Engineer: The target is free methionine-(R)-sulfoxide reductase, and the binder is a 71-residue minibinder.

Target sequence: MTDSKQYERLIKQTEALLMGENNLIANMSNVSALLNETLEDINWVGFYLYEQDELILGPFQGKVACVHIPLGKGVCGTAAESLESIVVPDVNAFPGHIACDSASLSEIVIPIVKDNKLIGVLDIDAPIKKRFSDHDKHYLEQVVTYL

Starting binder: KTHEERKELLKRLFEKLREIGFSQQADIYYERLENGGEITEKEIELFEILFELLKKKGYGFTEEDIEELRQ

Folding the sequences together gives this model.
Amino acid sequence: MTDSKQYERLIKQTEALLMGENNLIANMSNVSALLNETLEDINWVGFYLYEQDELILGPFQGKVACVHIPLGKGVCGTAAESLESIVVPDVNAFPGHIACDSASLSEIVIPIVKDNKLIGVLDIDAPIKKRFSDHDKHYLEQVVTYL
Amino acid sequence: KTHEERKELLKRLFEKLREIGFSQQADIYYERLENGGEITEKEIELFEILFELLKKKGYGFTEEDIEELRQ
Repeated sequence: MTDSKQYERLIKQTEALLMGENNLIANMSNVSALLNETLEDINWVGFYLYEQDELILGPFQGKVACVHIPLGKGVCGTAAESLESIVVPDVNAFPGHIACDSASLSEIVIPIVKDNKLIGVLDIDAPIKKRFSDHDKHYLEQVVTYL
Repeated sequence: KTHEERKELLKRLFEKLREIGFSQQADIYYERLENGGEITEKEIELFEILFELLKKKGYGFTEEDIEELRQ
């Protein structure tokens, strides 16, 4: 569990790291690395990019992942379609879950919206149930604003 | 520190930032200083955070670099 002070430091580090860099892929790559180093008890963190009505795999840390996710499918596709963040306490109980990694037991997905357009999603998986809560959602929504 | 002393410090730190591969960020702010612009107090705080992160990752920033910026 990541406390508020750890998240507040993470948010400042994200702003500082991305300041002055306009390349989205570079920024997503570094944010994936920073999140992977900062968040405990996760096994995958990265981005899917919105392209032509689907999500396509972007920068990430972790094991090999699904490359294409249709809107409305899985946790990522559902978050992208609804433009709402989704906290999944147990991925095996989520209707329509796409099992890209069988070790993942919980998940959080944060849609990234810039200028009223969906850019993609931040996706984080954990190998334990109930790893994420509205507490994580609150801070991770702030992290993605710097992209 | 005077405004001129701070500008010279920042230029040296931006040159170091450029040398380690963060050239786009370094160039934007270095050029601003070269053109008579200012680095805001908010931006200086963010650079402190960035340099501290880079120091911890082994990118060649030192505690002295960061302490001089704080002054």

Where do they meet?

Analyst: Every structure and binding verdict here comes from computation, not experiment. The target offers helical residues K12, Q13, E15, A16, L17 and E37, plus a loop carrying M19, G20 and E21. The binder's second helix faces that loop through Q24, Q25, I28 and Y29. Its third helix contributes the nonpolar L46, F47, I49 and L50, flanked by K42 and K57, which form salt bridges to target E15 and E37.

Engineer: Each round mutates the best binder so far, the parent. Does the Y29V, K57R variant still hold onto the target as well as the start?

Analyst: No, it is predicted to hold on less well. Binder R57 keeps the salt bridge to target E37, but the shorter V29 no longer reaches target M19. Binder Q25 also shifts toward M19, and L50 leaves target A16. Losing the ring may be the cost, though neither mutation is isolated.

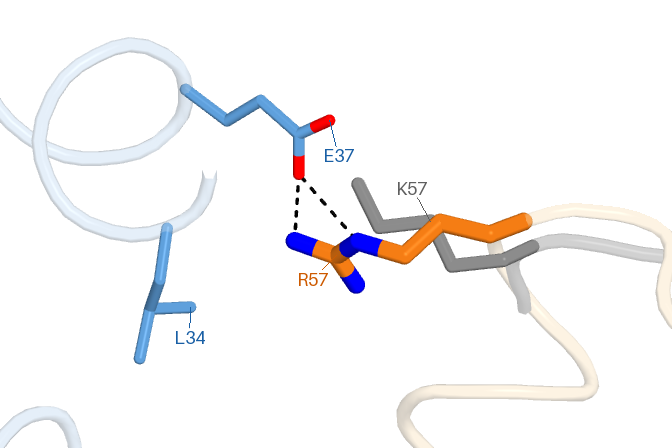
K57R beside target L34 and E37, with the old side chain gray, the new one orange and target residues blue. Dashes in these pictures mark polar contacts in a single prediction; only those that persist from model to model count as bonds in the text.

Engineer: Is Q25N with L50A an improvement over the parent?

Analyst: No, it is a large predicted step backward. Binder N25 gains a hydrogen bond to the backbone of target M19 but gives up E21. Binder A50 still meets target A16 and falls short of L17, probably leaving a nonpolar patch poorly covered.

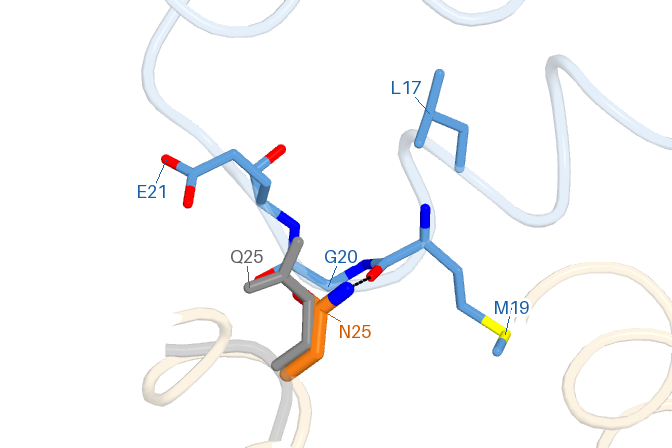
Q25N with target L17, M19, G20 and E21.

Engineer: Do Q24N, Q25R and L53P make a better binder?

Analyst: No, a far poorer one in the prediction, with no reliable placement on the target. In the parent, L53 only grazes target Q13 and L17, but it sits within the third helix, which proline could distort. The two second-helix mutations may also contribute.

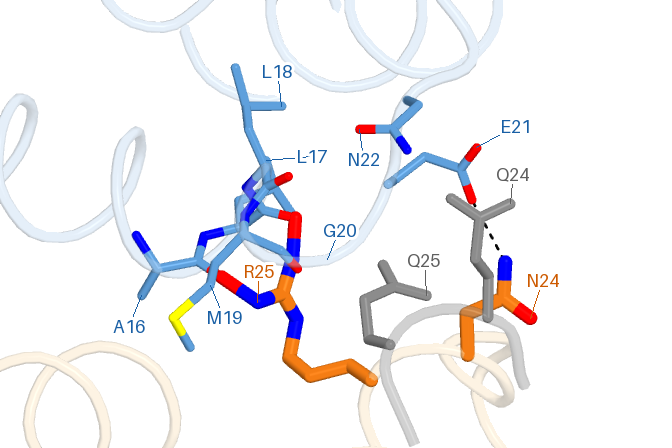
Q25R and Q24N along target A16 through N22.

Engineer: How do F22Y and L53A affect recognition of the target?

Analyst: Predicted recognition suffers greatly. In a binder loop, Y22 brushes target L17 as phenylalanine does, and also N30. Binder A53 loses its light touch on target Q13 and L17, and binder L50 slips off A16. These small changes hardly explain so large a drop.

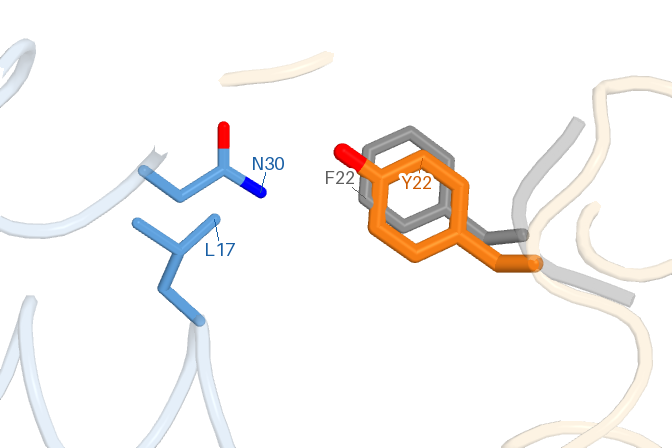
F22Y near target L17 and N30.

Engineer: With L9V and Q25V, does the binder hold on as well as before?

Analyst: Yes, and it is predicted to hold even better, so this becomes the parent. Binder V25 rests against target M19 and G20, where glutamine lies against G20 and E21. A compact nonpolar group plausibly suits the methionine. Position 9, in the binder's first helix, has no lasting target contact either way, though an indirect effect is possible.

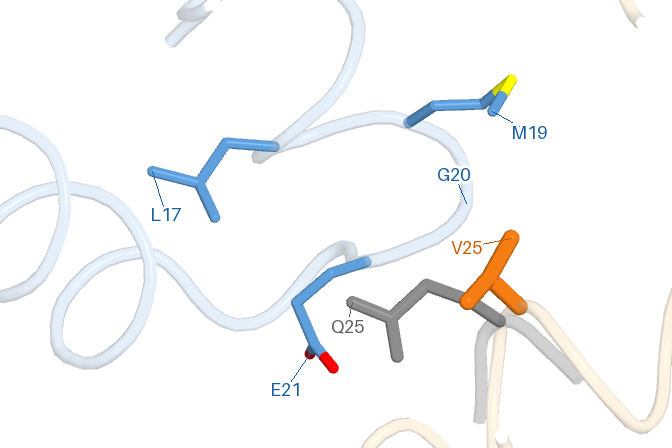
Q25V beside target L17, M19, G20 and E21.

Engineer: Is Y29H with F47L an improvement on this parent?

Analyst: No, the prediction is a big step backward. Both new side chains still touch target M19, but binder Q24 loses its hydrogen bond to the backbone of target G20. The larger aromatic residues may enclose the methionine better and keep the second helix aligned.

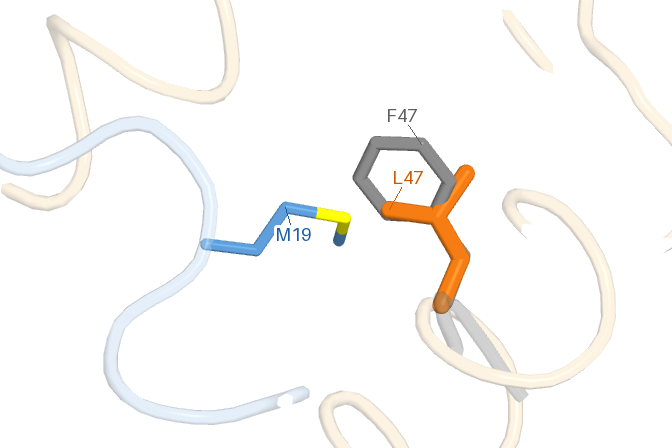
F47L next to target M19.

Engineer: Is the F22K, L53K version a better binder?

Analyst: No, it is expected to be much poorer, and no trustworthy complex emerges. In this parent, F22 leans on target L17, and L53 on target Q13. Replacing both with lysine puts charges where nonpolar packing seems useful.

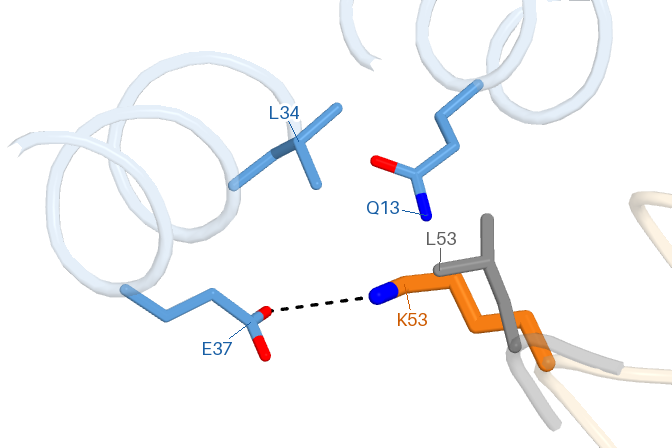
L53K with target Q13, L34 and E37.

Engineer: What do K7I, Q24S and Y59F do to recognition?

Analyst: Predicted recognition improves, and all three pass into the new parent. Binder Q24 hydrogen-bonds to target N22 and the G20 backbone, whereas S24 bonds to target E21 and stays packed against it. A short hydroxyl side chain may fit this loop more neatly. Binder positions 7, in the first helix, and 59, in a loop, make no steady target contact before or after, but serine cannot take sole credit.

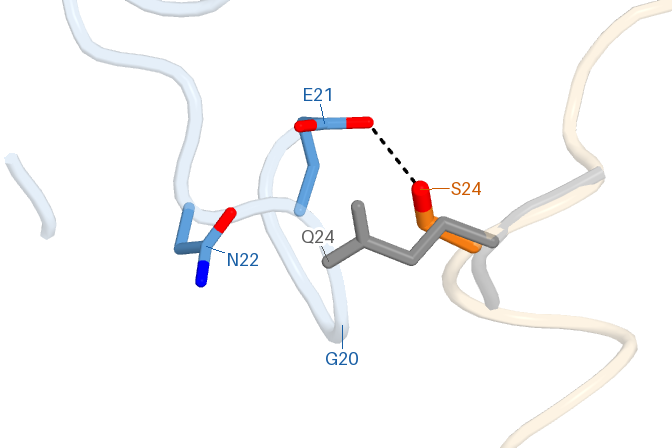
Q24S beside target G20, E21 and N22.

Engineer: Does the V25H, K42R, I49L variant hold on as well?

Analyst: No, its modelled hold is far weaker. Binder H25 trades packing for hydrogen bonds to the backbone of target L17 and M19, while R42 preserves the salt bridge to target E15. Binder L49 keeps target K12 but loses Q13 and A16, and binder F22 leaves L17. The new bonds apparently fail to repay the lost packing.

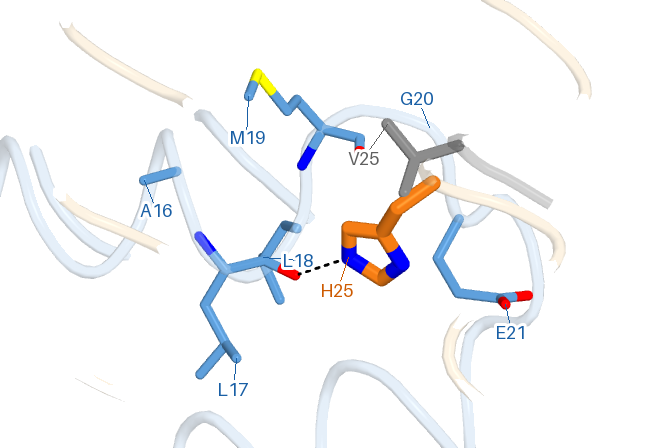
V25H along target A16 through E21.

Engineer: Are L46A and L50V together an improvement?

Analyst: No, they are a major computed setback. Binder position 46 loses target E15 while retaining A16 and M19, and position 50 loses target L17. Binder F22 and L53, both against L17 in the parent, come away too. Smaller side chains seem to leave the middle of the interface underfilled.

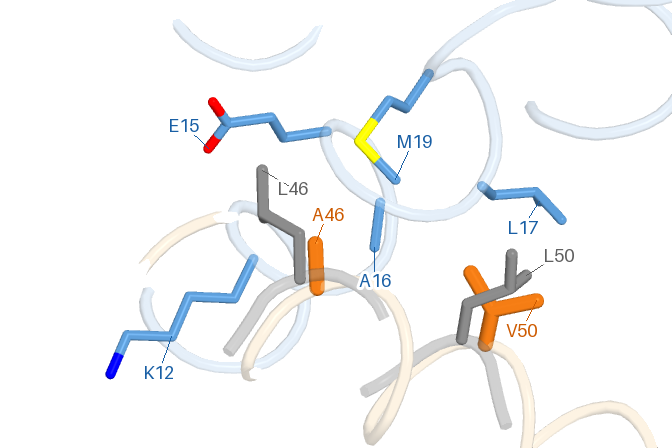
L46A and L50V facing target K12, E15, A16, L17 and M19.

Engineer: Is S24K with L50M a better binder than the parent?

Analyst: No, it is predicted to be poorer. Binder K24 replaces serine's hydrogen bond and packing at target E21 with a salt bridge. Binder M50 keeps target A16 but exchanges L17 for M19. An exposed charge pair often gains little because water competes, so it may not offset that shift.

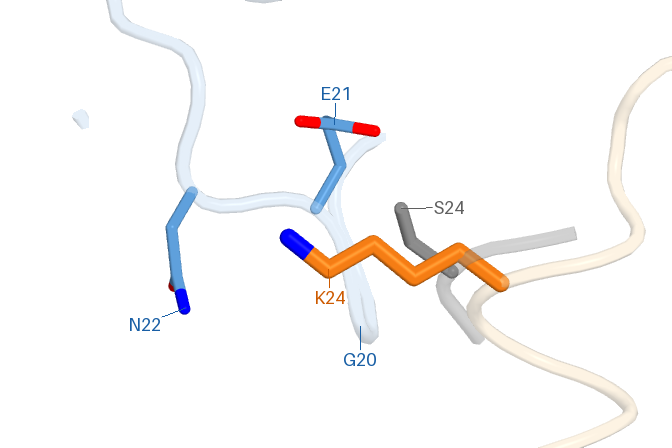
S24K near target G20, E21 and N22.

Engineer: How does recognition respond to S24R, V25E and F47Y?

Analyst: It suffers badly in the prediction, and the placement is too uncertain to read new contacts. The parent's V25 and F47 both touch target M19, and S24 bonds to target E21. Adding a carboxylate and a hydroxyl around the methionine is plausibly costly, and binder E25 might also repel E21.

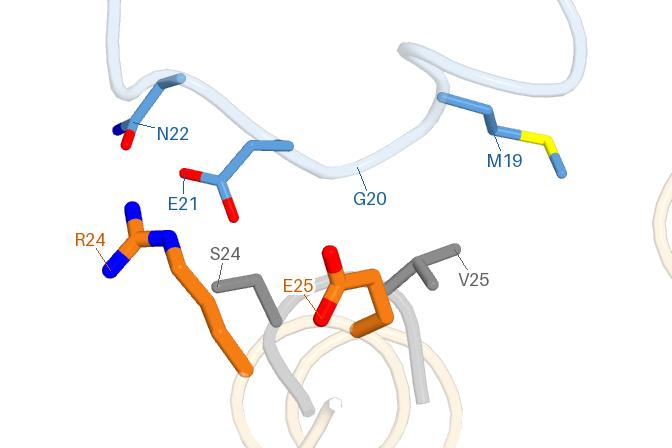
V25E and S24R, laid onto the parent's pose, with target M19 through N22.

Engineer: With V25M, L46N and I49A, does the binder keep its hold?

Analyst: No, it is expected to hold far less well, with no dependable bound arrangement. The parent's L46 and I49 together cover target K12, Q13, E15, A16 and M19. Making one polar and shortening the other likely strips that cover, while binder M25 may crowd the target loop.

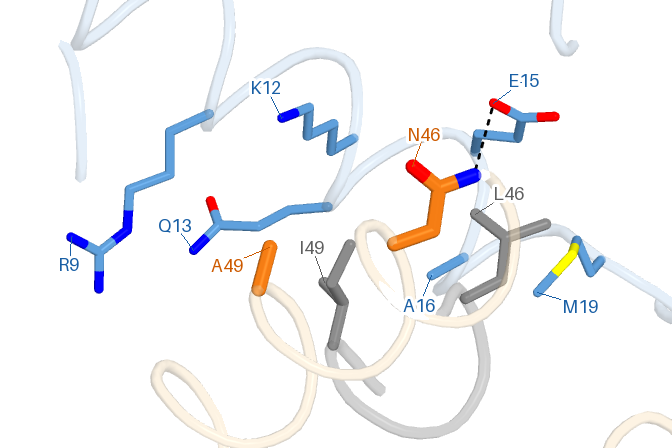
L46N and I49A opposite target K12, Q13, E15, A16 and M19.

Engineer: Is V25N with E34D an improvement?

Analyst: No, it is a predicted step backward. Binder N25 still touches target G20 but swaps packing on M19 for a backbone hydrogen bond, and binder F22 loses target L17. Position 34, in the binder's second helix, has no steady target contact in either form. This suggests again that position 25 gains more from nonpolar fit than from hydrogen bonding.

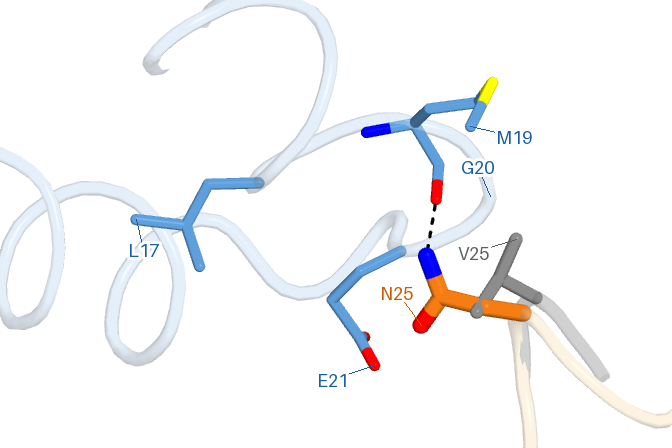
V25N with target L17, M19, G20 and E21.

Engineer: Do L46E and F47H give a better binder?

Analyst: No, the computed result is far poorer, without a credible docking position. Both parent residues lie against target M19, whose greasy side chain probably suits polar neighbours badly. Binder E46 would also bring a negative charge beside target E15.

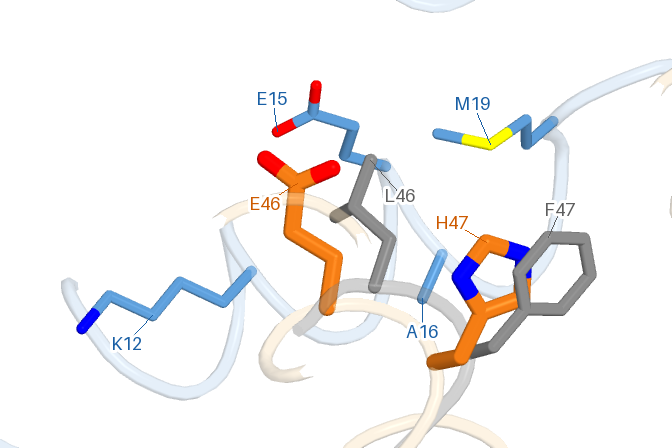
L46E and F47H near target K12, E15, A16 and M19.

Engineer: What is the effect of L46Y and L50F on recognition?

Analyst: Predicted recognition suffers severely, and the binder's position becomes uncertain. Both parent leucines sit against target A16. Rigid aromatic rings may be too bulky there for the helices to approach closely.

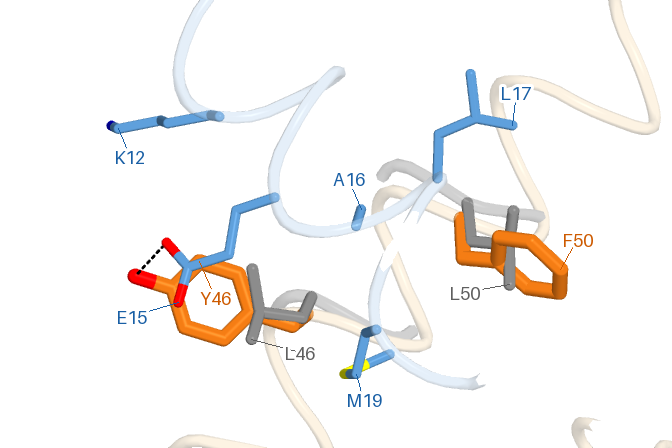
L46Y and L50F facing target K12, E15, A16, L17 and M19.

Engineer: Which design comes out best overall?

Analyst: The one carrying K7I, L9V, Q24S, Q25V and Y59F. It is predicted to bind better than the start, with a confidently modelled interface.

Final binder: KTHEERIEVLKRLFEKLREIGFSSVADIYYERLENGGEITEKEIELFEILFELLKKKGFGFTEEDIEELRQ

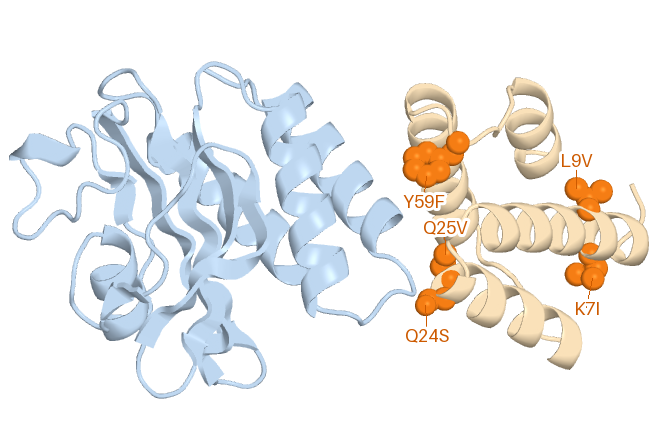
The whole final complex, with the target pale blue, the binder pale orange and side chains that differ from the start as orange spheres.

Engineer: So what does this target want from a binder?

Analyst: The predictions favor a closely fitted nonpolar face over target A16, L17 and M19. On the binder, that means leucines at 46, 50 and 53, isoleucine at 49, F22 beside target L17, and aromatic Y29 and F47 around target M19. At the target loop, they favor compact valine at binder position 25 and a small hydrogen-bonding residue at 24. Binder K42 and K57 pair with target E15 and E37, though no round removes those charges.

They disfavor shrinking or enlarging the central leucines, putting charged or polar groups into the nonpolar face, placing proline in the third helix, and trading packing for hydrogen bonds at position 25. Because every round combines mutations, each single-position preference remains an inference.